Engineer: Which surface of the target does the binder cover? The target is a TIGR04376 family protein from Spirulina, possibly one domain of it, and the design is a 64-residue minibinder.

Target: MSLFNDVSQFLEAQLDDFLRQNPQLALQVLEDQLREQEAETRRLILKLQQQEEQLQGDILAIAEDIRLWHHRITKAEAAGRQDLVTPAREREAALLRQGNQRWGQLQSTQENRQQSEVLLQKTLTKRQELAKKIAAAKANQTQAPTPPPSGWHNAERYRRHPDSVDVVDSQFREWELEDELKQMRKDLGI

Starting design: MSEDAKKAAKEVYTILKKQLKAKGKLDMEKVARADEVIKEVDSLNINNEDGFRALIKIIEILKD

A model of the two together, with the target as the first chain:
């Protein structure tokens, strides 16, 4: 988990500078990231479910072995076979330690799956919100017959101010979109 | 007992019941007794190790 997040954060930093200059492209990149995040999270949930099933099977097998050795200890005590009781108790104690270890691993795995399911729901919600923003951006493009200048961010601004470019307004709109995209990524932990 | 440990105990118990039912070895009177062990785990603030010991008790009941 942490190595995967480190690689993702490195790639994010390389792209942030480029995307600050291209806000409409930033919407598409974020959609691709959310789609990828969803797919990866679904794969992780499936893998964690498989691990839970394996651990549950191991725990049941260990618990059954403990039951068997407990009966053997009782039988050996009744027969006066102290030479067998001591090694049987050692085996039962080892199985109890193994069972408790697997039990702790199961609970950790279940917690990770639950956290991954929460992340999946957050990702799905943010994809819905982003889809609305992309649709709104497309509607604005179809309402702007003016040819685009250099940079598609400036084209959105020309639709509202066709006669001139306001450098200060352009800087604020770029900053506002960038801040909104960063806030969405922080909410998702990307 | 943490909520994760209680959930783990209930999930493992469900799997055991499914396995015994598939083999035709699930006795509903023994299930009622095993359910009492789960209720005791659910109502107590016990540690993780007690959850595993409750599972051992459940296996004894169901396979008696």
């Amino acid at each position: 988990m942490s190595l995967f997040n480190d690689v993702s954060q490195f790639l994010e930093a390389q792209l942030d500078d480029f995307l600050r200059q291209n806000p409409q492209l930033a919407l598409q990149v974020l959609e691709d990231q959310l789609r990828e995040q969803e797919a990866e999270t679904r794969r992780l949930i499936l893998k964690l479910q498989q691990q839970e099933e394996q651990l549950q099977g191991d725990i049941l097998a260990i618990a059954e072995d403990i039951r068997l050795w407990h009966h053997r200890i009782t039988k050996a005590e009744a027969a006066g076979r102290q030479d067998l009781v001591t090694p049987a108790r050692e085996r039962e104690a080892a199985l109890l330690r193994q069972g408790n270890q697997r039990w702790g691993q199961l609970q950790s795995t279940q917690e990770n799956r639950q956290q991954s399911e929460v992340l999946l729901q957050k990702t799905l919600t943010k994809r819905q919100e982003l889809a609305k923003k992309i649709a709104a951006a497309k509607a604005n493009q179809t309402q702007a017959p003016t040819p685009p200048p250099s940079g598609w961010h400036n084209a959105e601004r020309y639709r509202r101010h066709p006669d001139s470019v306001d450098v200060v307004d352009s800087q604020f709109r770029e900053w506002e979109l960038e801040d909104e995209l960063k806030q969405m990524r922080k909410d998702l932990g990307i | 007992m943490s909520e994760d440990a209680k959930k783990a105990a209930k999930e493992v118990y469900t799997i055991l019941k499914k396995q015994l039912k598939a083999k035709g070895k699930l006795d509903m009177e023994k299930v009622a007794r095993a359910d009492e062990v789960i209720k005791e785990v659910d109502s107590l603030n016990i540690n993780n190790e007690d959850g595993f010991r409750a599972l051992i008790k459940i296996i004894e009941i169901l396979k008696d």

Analyst: It covers two helical stretches of the target, Q56 to H70 and L95 to Q114. Nonpolar residues such as I59, L60, A63, I66 and W103 lie among polar ones such as E64, R67 and Q107. The binder meets them with its first and third helices. All structures and outcomes here are computed predictions, untested by experiment. Each variant is compared with the template, the best design up to that point.

Engineer: What does I to V at position 59 of the binder do?

Analyst: This isoleucine, in the third helix, rests on the target's A63. The variant comes out far ahead in the prediction and becomes the template. Valine, one carbon smaller, still meets A63, while the binder's L55 loses touch with the target's L60. These contacts don't explain so large a gain.

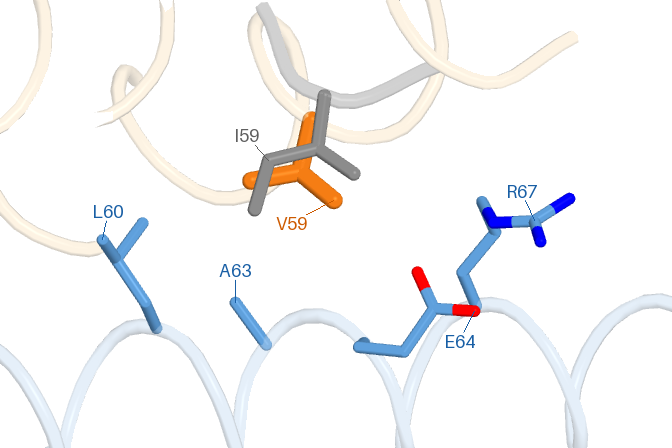
I to V at binder position 59, with the old side chain gray, the new one orange, and target residues L60, A63, E64 and R67 blue. These views use one predicted model apiece and draw its polar contacts as dashes; only those that persist from model to model count as bonds in the text.

Engineer: And I to M at position 56?

Analyst: That third-helix isoleucine lies against the target's I66. In the prediction, methionine comes out far behind, so isoleucine stays. The longer chain keeps I66 and reaches the target's L96, while the binder's F52 loses the target's N100. A compact, branched side chain may fit here better than a flexible one.

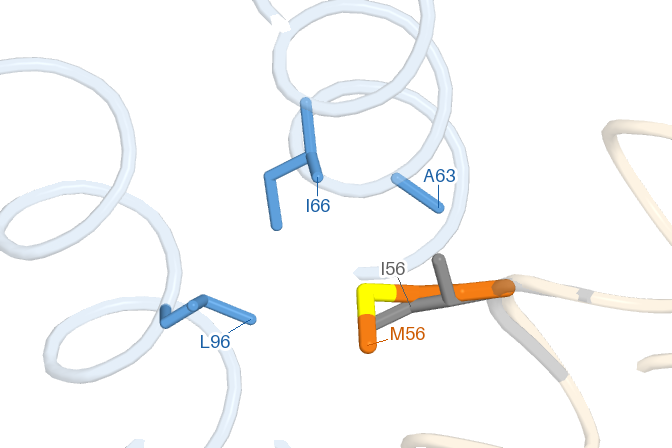
I to M at position 56, beside the target's A63, I66 and L96.

Engineer: What about V to Y at position 59?

Analyst: The template's valine touches the target's A63. Tyrosine comes out about level, and valine is kept. The ring spreads over the target's L60, A63, E64 and R67, with a hydrogen bond to E64, while other contacts come and go elsewhere. Touching more is not automatically better. And since a large ring is tolerated, small size alone is unlikely to explain valine's advantage over isoleucine.

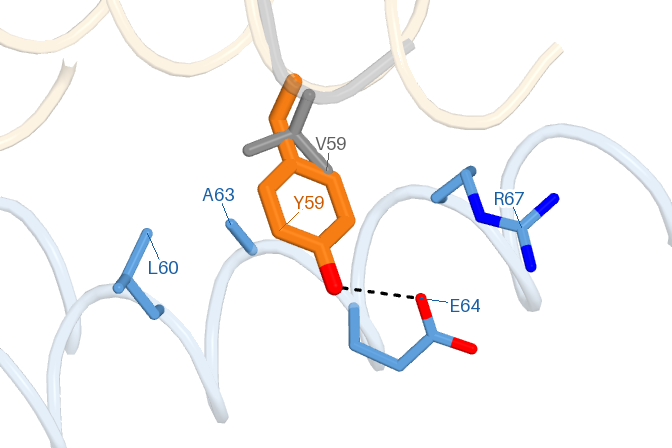
V to Y at position 59, with the target's L60, A63, E64 and R67.

Engineer: How does F to K at position 52 fare?

Analyst: From the third helix, this phenylalanine spans both target stretches, touching I59, I66, G99, N100 and W103. The variant comes out far behind in the prediction and is dropped. It cannot be placed on the target with confidence. Probably a charged, flexible lysine is a poor substitute for a ring in this largely nonpolar hollow.

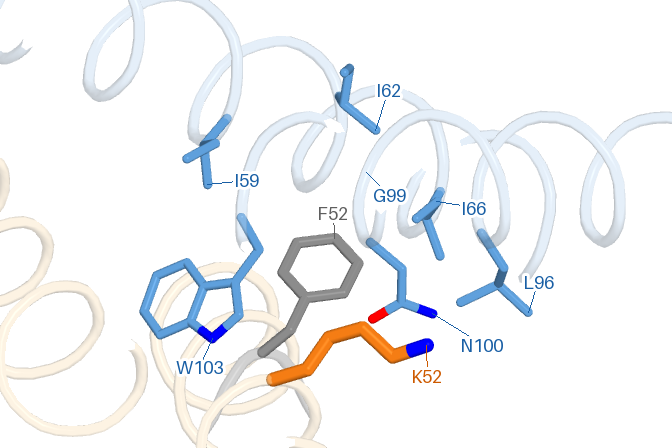
F to K at position 52, laid onto the template's pose, among target residues including I59, I66, G99 and W103.

Engineer: What happens with A to I at position 8?

Analyst: The alanine sits in the first helix, against the target's W103 and L106. Isoleucine comes out ahead in the prediction and joins V59 in the template. It keeps both contacts and adds the target's Q107, to which the binder's D4 now forms a hydrogen bond, although the binder's N48 loses its backbone hydrogen bond to W103. The larger side chain plausibly fills space that alanine leaves open.

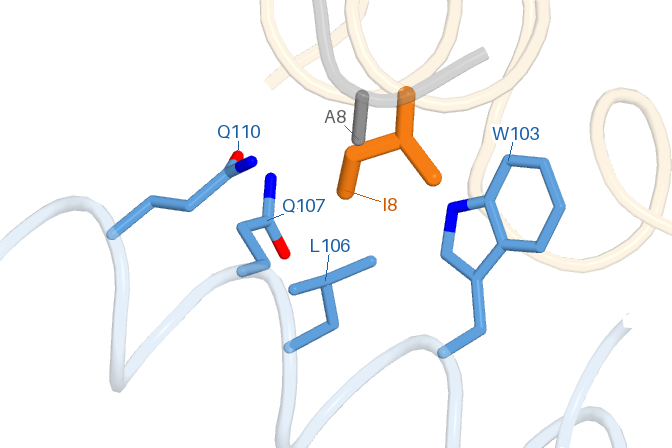
A to I at position 8, near the target's W103, L106, Q107 and Q110.

Engineer: And K to P at position 63?

Analyst: This lysine, at the end of the third helix, lies along the target's E64 and R67 and forms a salt bridge with E64. The prediction puts proline far behind, so lysine remains. Proline only grazes R67, and the binder's I56 loses the target's A63. Both the missing salt bridge and proline's tendency to disrupt helices could contribute.

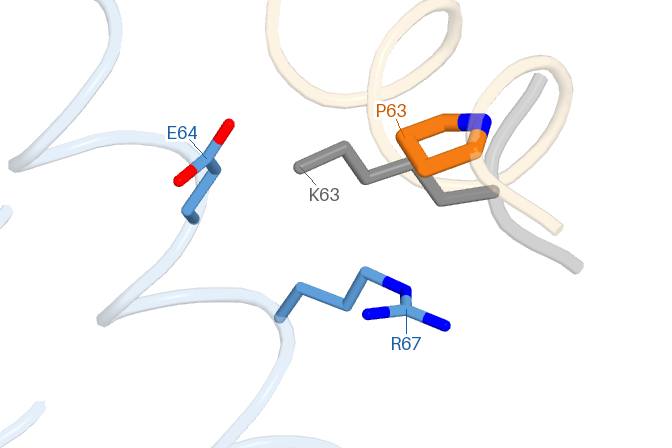
K to P at position 63, with the target's E64 and R67.

Engineer: What comes of L to F at position 55?

Analyst: The leucine, in the third helix, contacts the target's W103. This variant comes out far behind and is set aside. Phenylalanine reaches the target's I59, L60 and A63 as well as W103, but the binder's D4 and N48 both lose their hydrogen bonds to the target's Q107. The ring may make room for itself by shifting the binder at their expense.

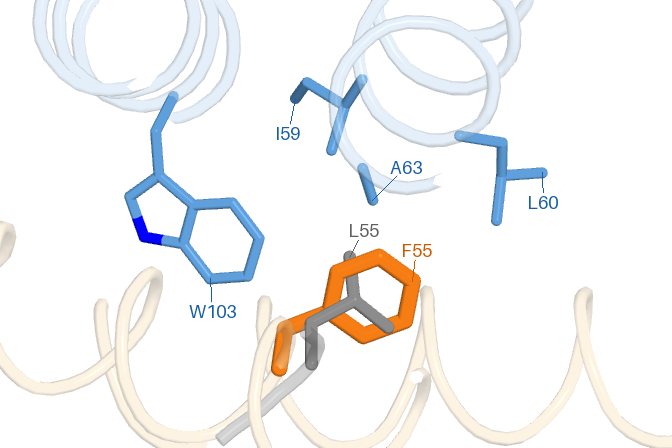
L to F at position 55, among the target's I59, L60, A63 and W103.

Engineer: How about E to G at position 49?

Analyst: This glutamate, early in the third helix, only brushes the target's N100. Glycine comes out far behind in the prediction, with no reliable placement on the target, and the template is unchanged. So slight a contact hardly accounts for that. Glycine's flexibility may instead weaken the helix that carries the binder's N48 and F52.

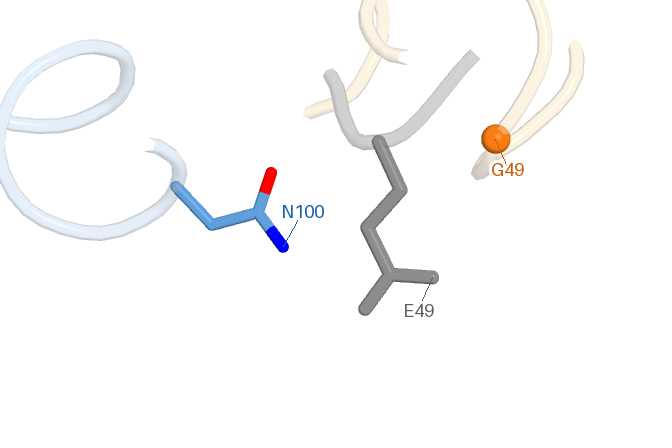
E to G at position 49, laid onto the template's pose, near the target's N100.

Engineer: What does L to V at position 16 do?

Analyst: The leucine extends from the first helix to the target's L60. With valine the design falls far behind in the prediction, and its position on the target becomes uncertain. Leucine stays. Valine is shorter and less suited to helices, and either property might matter here.

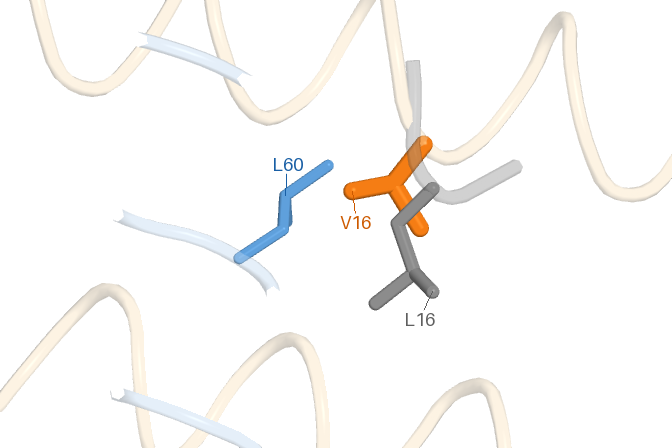
L to V at position 16, with the target's L60.

Engineer: And G to K at position 51?

Analyst: This third-helix glycine makes only a glancing contact with the target's W103. Lysine comes out far behind and is not kept. No dependable arrangement of the complex emerges, so I can only suggest that a long, charged side chain is hard to accommodate beside that tryptophan.

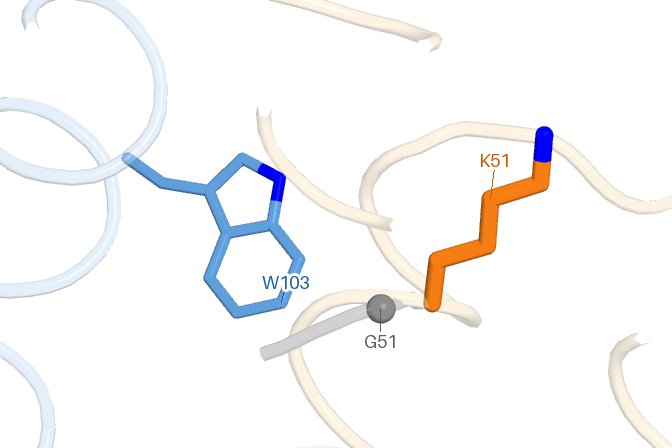
G to K at position 51, laid onto the template's pose, beside the target's W103.

Engineer: What about M to S at position 1?

Analyst: The methionine, in the loop at the start of the binder, just reaches the target's Q107. In the prediction this variant comes out far behind, so methionine is retained. Serine has no consistent contact with the target, and the binder sits differently. The faint original contact doesn't explain such a change.

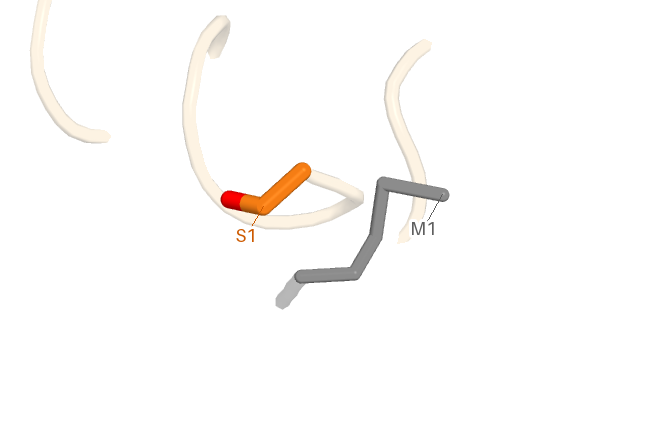
M to S at position 1, with the template binder laid onto the variant's pose and no target residue close enough to draw.

Engineer: How does V to L at position 12 fare?

Analyst: The valine, in the first helix, touches the target's Q56 and L60. Leucine comes out ahead in the prediction and enters the template alongside I8 and V59. It keeps those contacts and extends to the target's I59 and W103. Elsewhere the binder's L55 gains the target's A63, and its V59 gains R67, while its L16 loses L60. The likely benefit is a nonpolar side chain long enough to bridge both target stretches.

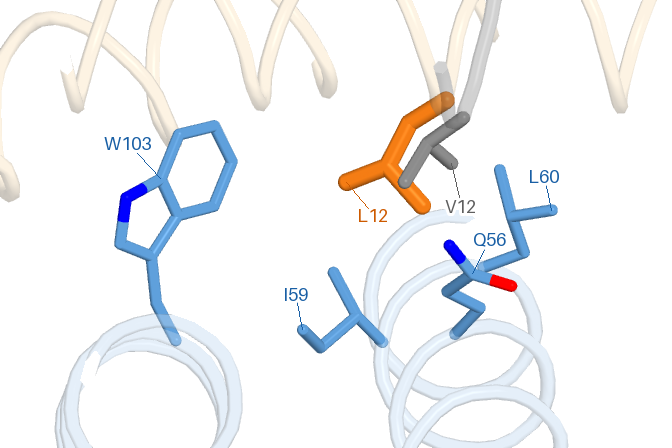
V to L at position 12, among the target's Q56, I59, L60 and W103.

Engineer: What happens with G to I at position 51?

Analyst: The glycine still only skims the target's W103. Isoleucine comes out behind in the prediction, and glycine stays. The new side chain does settle against W103, and the backbone of the binder's M1 gains a hydrogen bond to the target's Q107. However, the binder's N48 loses its hydrogen bond to W103, and its D4 loses the one to Q107. Together with the lysine variant, this suggests that bulk here disturbs the fit even without a charge.

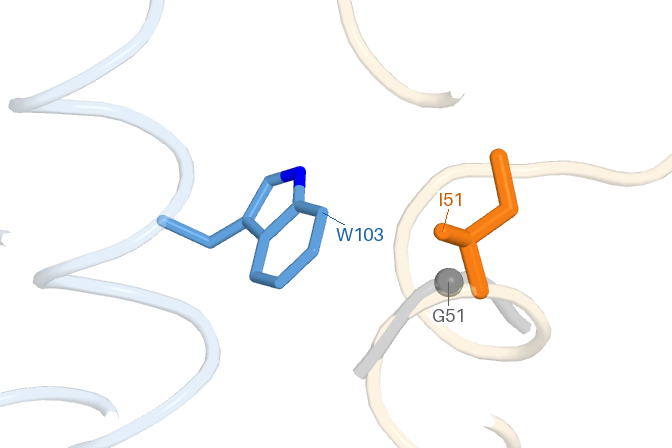
G to I at position 51, next to the target's W103.

Engineer: And D to E at position 64?

Analyst: This aspartate ends the binder in a loop and has no lasting contact with the target. The two designs come out about even in the prediction, so the template stands. Glutamate finds no steady partner either, as seems reasonable for a mutation that keeps the charge and lies outside the interface.

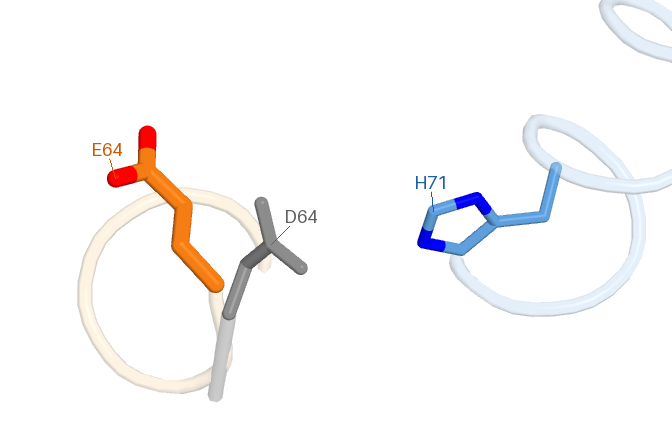
D to E at binder position 64, with the target's H71.

Engineer: What does D to E at position 4 do?

Analyst: The aspartate, in the first helix, rests against the target's Q107 and forms a hydrogen bond with it. Glutamate comes out roughly level and is not adopted. It still touches Q107, but lacks the hydrogen bond and brings its negative charge near the target's E111. That particular bond therefore seems dispensable on its own.

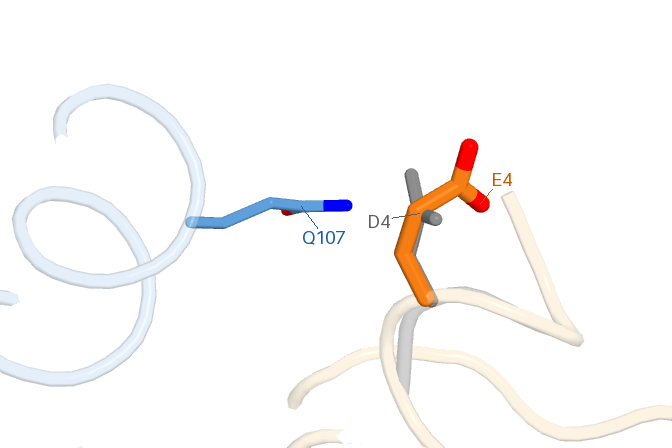
D to E at position 4, beside the target's Q107.

Engineer: Which design is best overall?

Analyst: The one with I to V at position 59, A to I at position 8 and V to L at position 12. It comes out far ahead of the starting design in the prediction, and its interface is modelled with confidence.

Final design: MSEDAKKIAKELYTILKKQLKAKGKLDMEKVARADEVIKEVDSLNINNEDGFRALIKIVEILKD

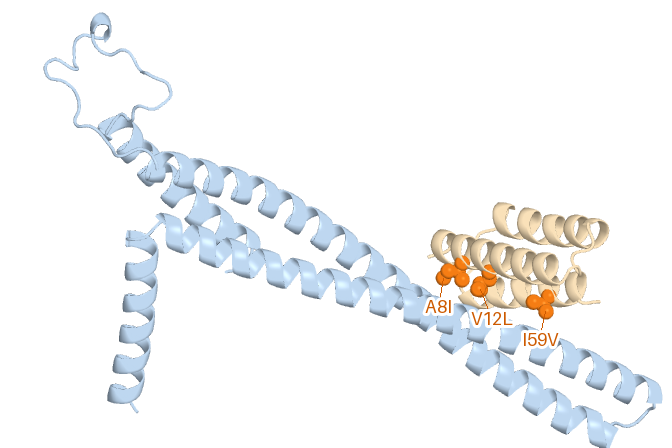
The final complex, with the target pale blue, the binder pale orange, and the side chains that differ from the start as orange spheres.

Engineer: So what does this target want from a binder?

Analyst: The predictions favor a nonpolar core joining the target's two helical stretches. The binder's aromatic F52 sits among the target's I59, I66, L96, G99 and W103. Around it go medium-sized aliphatic side chains: isoleucine at 8 against W103, leucines at 12 and 55 spanning L60 and W103, and isoleucine at 56 against A63 and I66. At binder position 59, valine is favored over isoleucine, and tyrosine does about as well as valine.

Polar side chains line the rim. The binder's K63 forms a salt bridge with the target's E64. Its N48 forms hydrogen bonds with the target's W103 and Q107, its E11 with Q110 and its E60 with H70, though no variant tests those three binder positions. Either acidic residue serves at binder positions 4 and 64.

The predictions disfavor lysine at 52, phenylalanine at 55, methionine at 56, valine at 16 and bulky replacements for the glycine at 51. They also argue against helix-weakening residues, namely glycine at 49 and proline at 63, and against serine at 1. Even a position that hardly meets the target may not be free to change.